A minibinder on a BclA C-terminal domain

The surface this binder covers is made mostly of beta strands, with leucines and valines lying among serines, threonines and a scattering of charged residues. It belongs to a BclA C-terminal domain-containing protein from Phascolarctobacterium succinatutens, of which the sequence here may be a single domain. All structures and binding changes below are computed predictions, not laboratory observations.

Target sequence: MICYEKSSLNAAAVAAQSVAANAFVSFPINNLLTGVAIKHPAGSSSVSLIRGLYLVSVNADVVPAAAGNVGLQLLSTTESTSSVINGAESIVTGVADTAVNISFTTLVRVRPSCCAVNNTTSLQVQATAAATINRAAISVVKLA

Starting binder, 64 residues: SHHHDDDEDDEELERLLRRLIRVMRNEEQQSMMMEAMAIMRNGDNWKEMLREFARKSIEKEENQ

Folding the sequences together gives this model.
Amino acid sequence: MICYEKSSLNAAAVAAQSVAANAFVSFPINNLLTGVAIKHPAGSSSVSLIRGLYLVSVNADVVPAAAGNVGLQLLSTTESTSSVINGAESIVTGVADTAVNISFTTLVRVRPSCCAVNNTTSLQVQATAAATINRAAISVVKLA
Amino acid sequence: SHHHDDDEDDEELERLLRRLIRVMRNEEQQSMMMEAMAIMRNGDNWKEMLREFARKSIEKEENQ
């Protein structure tokens, strides 16, 4: 078996879920989870990554709760410090109760934190406004 | 082979891939990119395949 270059995740949500502003999308189904570098318990909102370079793609069918800006973004958390990953977002102007397609792709570099024994980063897909997520998927491919 | 690719090769590839992602803006292009990269990373020369894919794709989009 080829080692870490084969780590992949494709996780999905196929039933509607209501998500408050700044809350996270959960992915109940692991369609594909290979290798040792990516961990995702089915149903979790959190994808754990070890050190590496990852291609991450998110797509979703999102129904805004109210008119205005709505979207999804990637939040990265390492040792309790969280930040939005630059460029890992799709935010559009929506109308309440009218579905929009949200998708984005980005590279994520996971580096060791300064004193960490457990060298991992968690990724979560965060809604920027309250919405119903009719379906969603996240794909993660470890490149290096 | 352990970690030397974390240095200059990985950073050069990362910059090239980030440029590719910026030119492939729509969902269909991004989906194709994910699938292609998942396949190419399994090849014997996966880094070179990714670099060539990225160069050709960027050139194609910039010539449209």

The binder's first helix lies against the target's Leu107 and Arg109. Its second helix runs from the target's Ser103 and Thr105 across Leu55 to Val141, and its third touches the target's C-terminal end. Each mutant is made from the best design so far and compared with it.

We begin with valine in place of the binder's Arg18, and predicted affinity for the target is reduced. The arginine, on the first helix, packs against the target's Leu107 and hydrogen-bonds to its backbone. The mutant cannot be placed on the target with confidence, so its contacts are unknown. Valine may be too short to reach, and it is also a poor helix former.

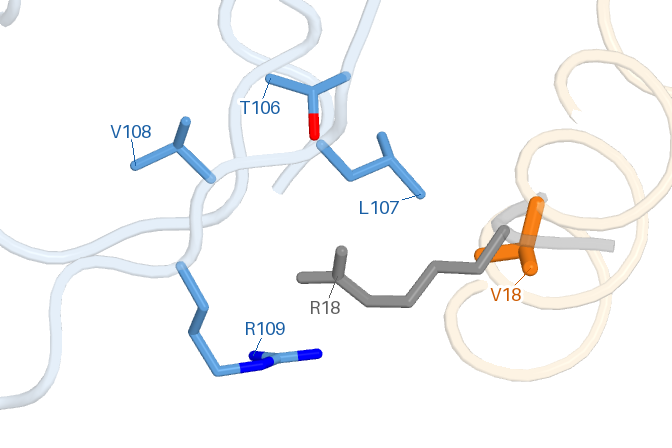
Valine in place of Arg18, with the old side chain gray, the new one orange, and target residues including Leu107 and Arg109 blue. Only one of the repeated predictions is pictured each time, with dashes for its possible hydrogen bonds; the description keeps to bonds found in a majority of the models.

Glutamine in place of the binder's Asp10, together with glutamate in place of Gln30, appears in the prediction to compromise binding severely. No reliable pose emerges. Asp10 only grazes the target, whereas Gln30, on the second helix, packs on the target's Phe104 and Thr105 and hydrogen-bonds to the threonine. Glutamate adds a charge and cannot donate hydrogen bonds, making it the likelier cause, though the pairing prevents a firm assignment.

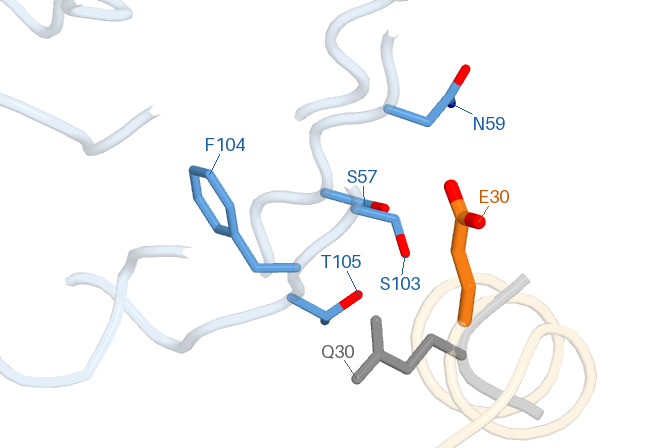
Glutamate in place of Gln30 near the target's Ser103, Phe104 and Thr105, with the mutant laid onto the earlier pose.

With alanine in place of the binder's Gly43, the modelled interaction benefits, and this mutant becomes the best design so far. Neither residue at this loop position makes steady contact with the target, so contacts do not explain the gain. Alanine allows fewer backbone conformations than glycine and might steady the turn after the second helix.

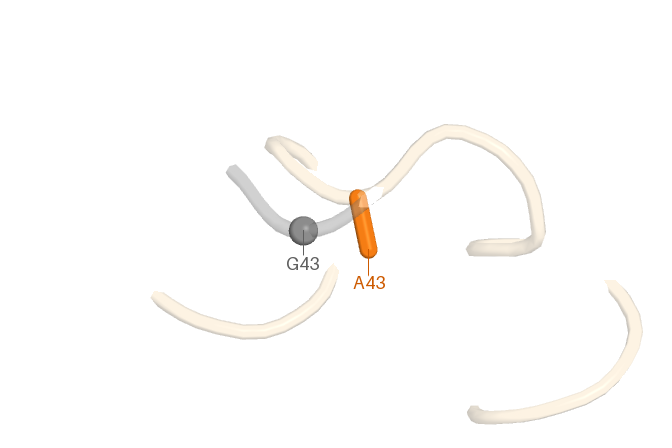
Alanine in place of Gly43, with no target residue near enough to draw.

Arginine in place of the binder's Met34 produces looser predicted binding. From the second helix, methionine spreads over the target's Leu55, Ser57, Ser139, Val140 and Val141. Arginine packs on the target's Asn59 instead, and the pose shifts, making and breaking contacts elsewhere. A reasonable inference is that this uncharged patch accommodates a flexible, nonpolar side chain better than a charged one.

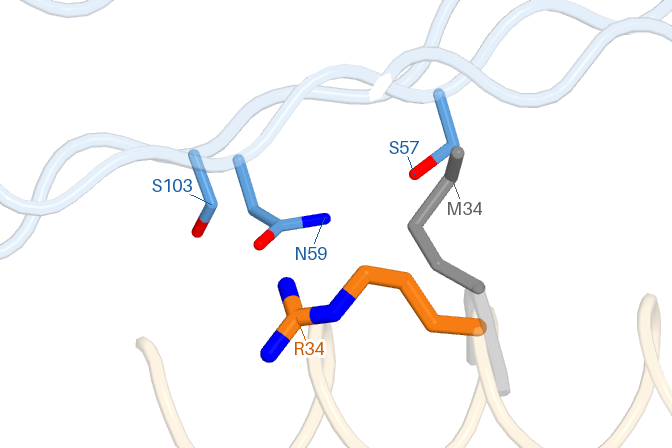
Arginine in place of Met34 near the target's Ser57, Asn59 and Ser103, with the old binder laid onto the new pose.

A mutant with tyrosine in place of the binder's Met34 and tryptophan in place of Asn42 probably binds far less strongly, according to the model. Its placement is uncertain. Asn42 merely brushes the target's Lys6, so suspicion falls on the rigid tyrosine ring, which may not fit where methionine bends. The tryptophan could also contribute.

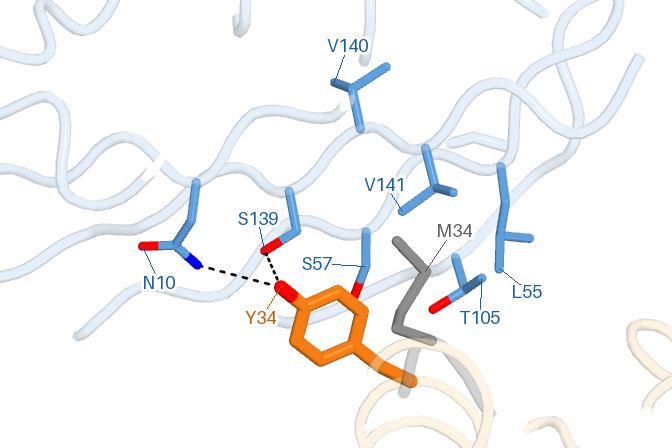
Tyrosine in place of Met34, with target residues including Leu55, Ser57, Ser139 and Val141.

After aspartate goes in place of the binder's His3, predicted affinity is essentially unchanged, and the swap is not kept. Neither residue makes lasting contact with the target from this spot at the start of the first helix.

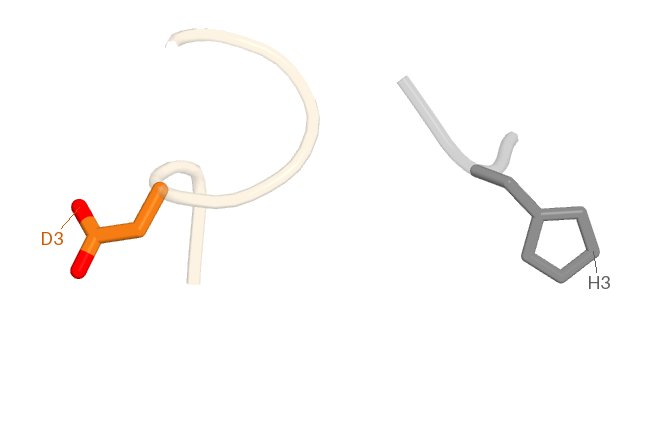
Aspartate in place of His3, with the old binder laid onto the new pose and no target residue close enough to draw.

Alanine in place of the binder's Met34, with tyrosine in place of Met37, is predicted to weaken binding greatly. Both methionines pack on the target's Leu55, and the mutant has no dependable pose. Alanine would leave much of the patch uncovered, while tyrosine might crowd it. We cannot separate the two effects.

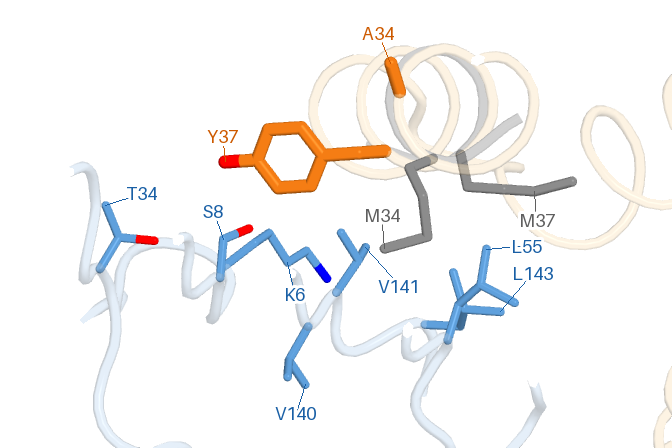
Alanine in place of Met34 and tyrosine in place of Met37 near the target's Leu55, Val141 and Leu143, with the mutant laid onto the earlier pose.

With glutamine in place of the binder's Arg41, the computed interaction suffers. Glutamine preserves the packing on the target's Lys6 and Val141 and the hydrogen bonds to the backbone of Ser7 and Lys142. However, the bond to the target's Ser8 disappears, as does the distant backbone bond from the binder's Arg18. Arginine's longer reach and branched set of donors seem to serve this corner better.

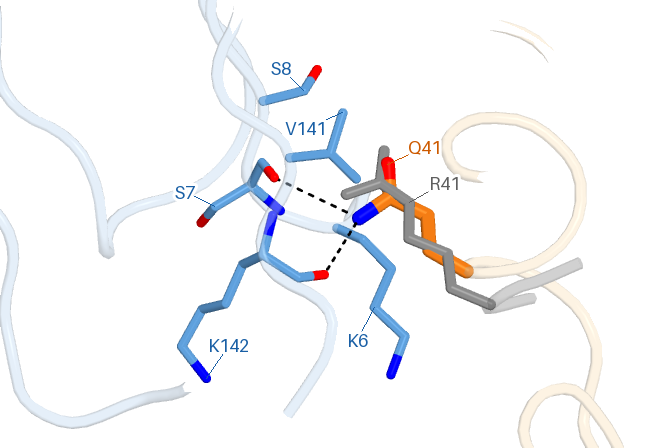
Glutamine in place of Arg41, beside the target's Lys6, Ser7, Ser8, Val141 and Lys142.

Aspartate in place of the binder's Glu27 gives looser binding in the model. In the best design so far, this second-helix glutamate packs on the target's Asn59 and Ser103, hydrogen-bonds to Asn101 and forms a salt bridge with Arg135. Aspartate hydrogen-bonds to the target's Asn101 and Ser103 but loses the packing and the salt bridge. The charge is the same, so being one carbon shorter is the likely problem.

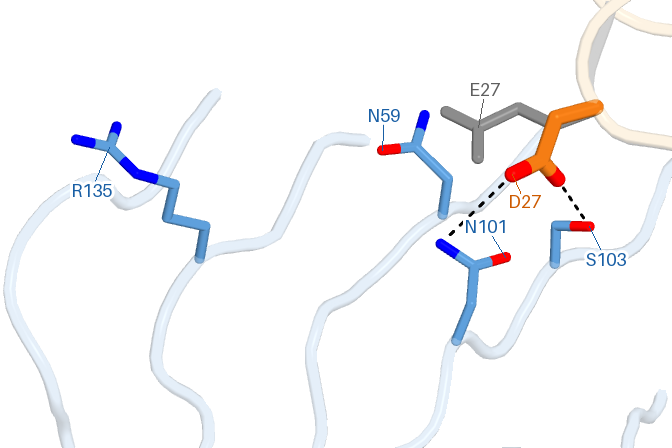
Aspartate in place of Glu27, with the target's Asn59, Asn101, Ser103 and Arg135.

The mutant with leucine in place of the binder's Gln30 is expected to bind much less strongly. Glutamine here hydrogen-bonds to the target's Ser103 and Thr105, which leucine's side chain cannot do, and the model finds no convincing pose. Alongside the earlier glutamate mutant, this suggests a preference for a neutral group that can both donate and accept hydrogen bonds.

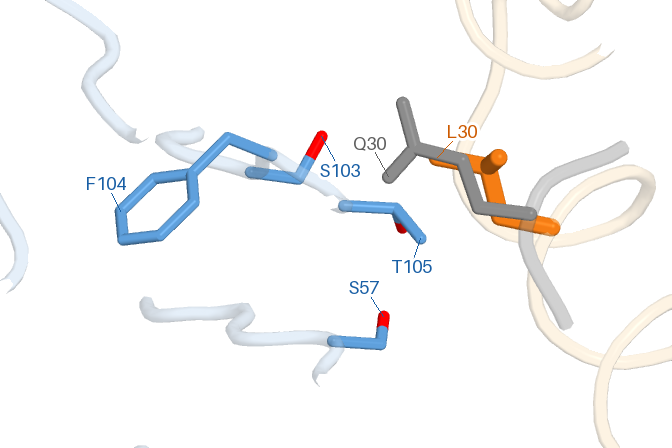
Leucine in place of Gln30, with the target's Ser57, Ser103, Phe104 and Thr105.

With asparagine in place of the binder's Asp10 and isoleucine in place of Met37, predicted affinity improves, and both swaps are carried forward. Position 10 gives up its faint contact with the target's Arg109, while isoleucine packs on Leu55 as methionine did. Elsewhere the binder's Gln30 gains packing on the target's Ser103, but Arg18 loses its backbone bond, and Ile21 and Glu27 shed some packing. Isoleucine may fit the leucine more snugly, yet the contacts give no clear explanation and neither swap can claim the credit.

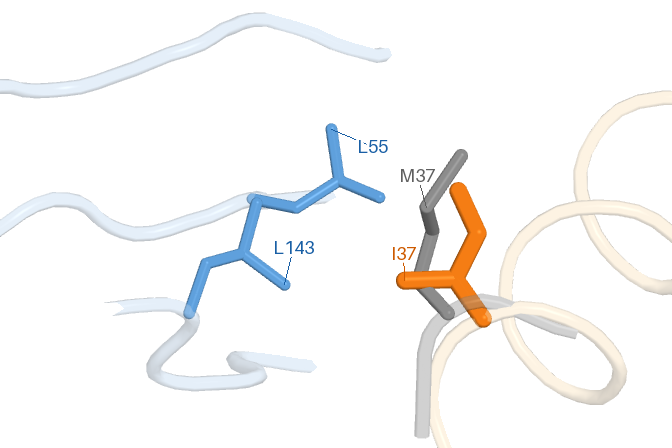
Isoleucine in place of Met37, beside the target's Leu55 and Leu143.

Glutamine in place of the binder's Glu14, plus glutamate in place of Met34, appears to damage predicted binding badly. No trustworthy pose is found. Glu14, on the first helix, packs on the target's Leu107 and forms a salt bridge with Arg109 that neutral glutamine cannot make. The other swap brings a charge to the uncharged patch around the target's Leu55. Either or both could be responsible.

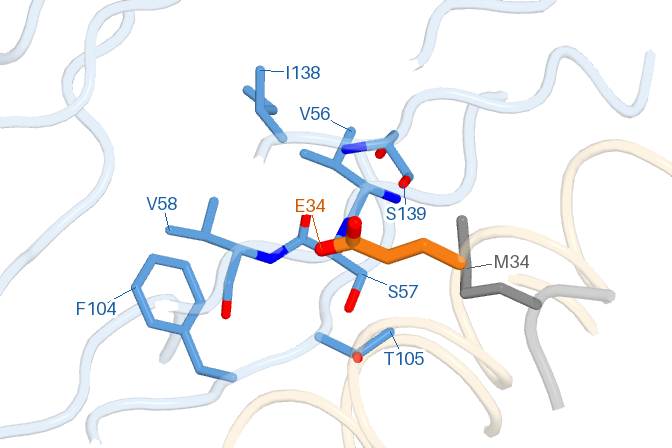
Glutamate in place of Met34 near the target's Ser57, Thr105 and Ser139, with the mutant laid onto the earlier pose.

With glutamate in place of the binder's Asn42, the modelled interaction is about the same, so asparagine stays. Glutamate packs against the target's Lys6, which asparagine only skims, but no salt bridge appears. An extra contact at the rim need not be worth much.

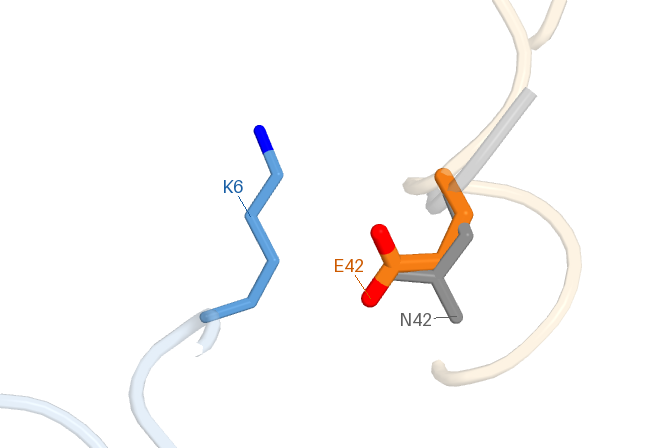
Glutamate in place of Asn42, next to the target's Lys6.

Arginine in place of the binder's Ala38 produces tighter predicted binding and gives a new best design so far. Alanine, on the second helix, touches only the target's Val141. Arginine keeps that contact and extends to the target's Ser8 and Leu32. With no new salt bridge, the gain plausibly comes from its long side chain covering more surface.

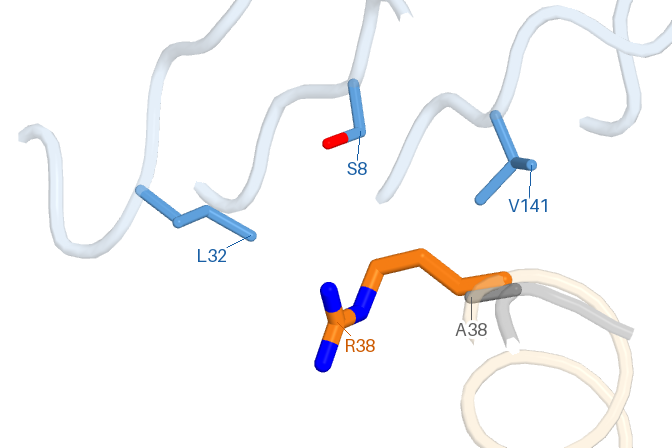
Arginine in place of Ala38, with the target's Ser8, Leu32 and Val141.

Arginine in place of the binder's Met34, now in this updated design, is predicted to bind far less strongly. Methionine again packs across the target's Leu55, Ser57 and Val141 and their neighbors, and this time the mutant has no credible pose. The patch still seems to disfavor charge, and Arg38, one helical turn away, might add repulsion.

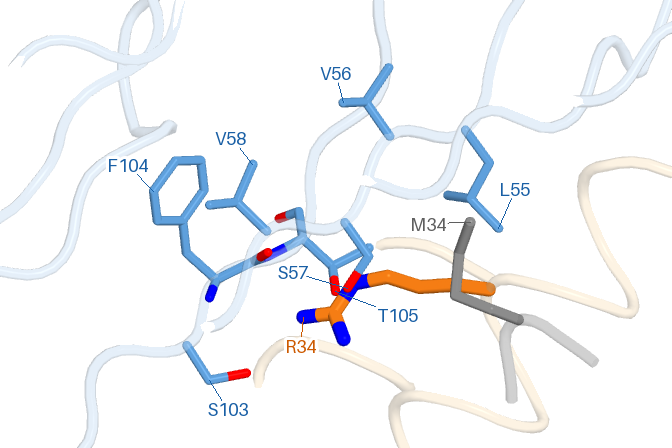
Arginine in place of Met34 near the target's Leu55, Ser57 and Thr105, with the mutant laid onto the earlier pose.

With asparagine in place of the binder's Ser1, computed affinity is effectively unchanged, and serine stays. Neither residue holds a contact with the target from the tip of the chain.

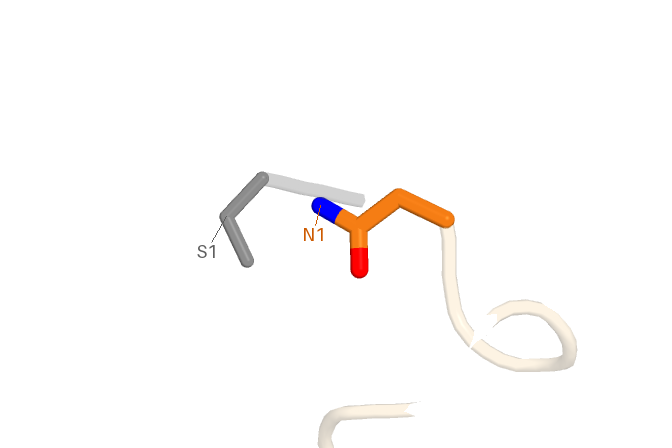
Asparagine in place of Ser1, with the old binder laid onto the new pose and no target residue within drawing range.

The best design overall carries asparagine in place of Asp10, isoleucine in place of Met37, arginine in place of Ala38 and alanine in place of Gly43. It is predicted to bind far better than the starting design, and its interface is modelled with confidence.

Final binder: SHHHDDDEDNEELERLLRRLIRVMRNEEQQSMMMEAIRIMRNADNWKEMLREFARKSIEKEENQ

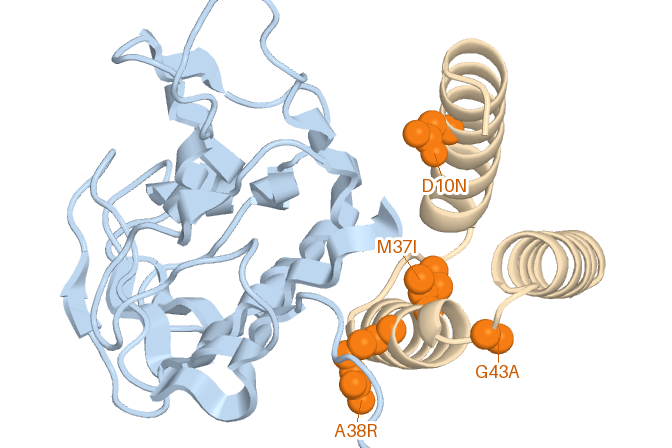
The final complex, with the target pale blue, the binder pale orange, and side chains that differ from the start as orange spheres.

For this target, the predictions favor a second helix with a nonpolar middle and polar ends. In the middle, the binder's Met34 covers the patch around the target's Leu55, with a nonpolar partner such as isoleucine at position 37. At one end, they favor glutamine at binder position 30 for the target's Ser103 and Thr105, and glutamate at 27 to reach Arg135. At the other, they favor arginines at 38 and 41 to engage the target's Ser8 and Val141. The first helix supports this with Arg18 against the target's Leu107 and Glu14 paired with Arg109, although the latter is never tested alone. Away from the interface, alanine is preferred to glycine at binder position 43.

The predictions argue against shortening the binder's side chains at 18, 27 or 41 and against trading Gln30 for a nonpolar residue. They also warn against replacing Met34, since every mutant that does so fares worse, although only arginine is tested there on its own.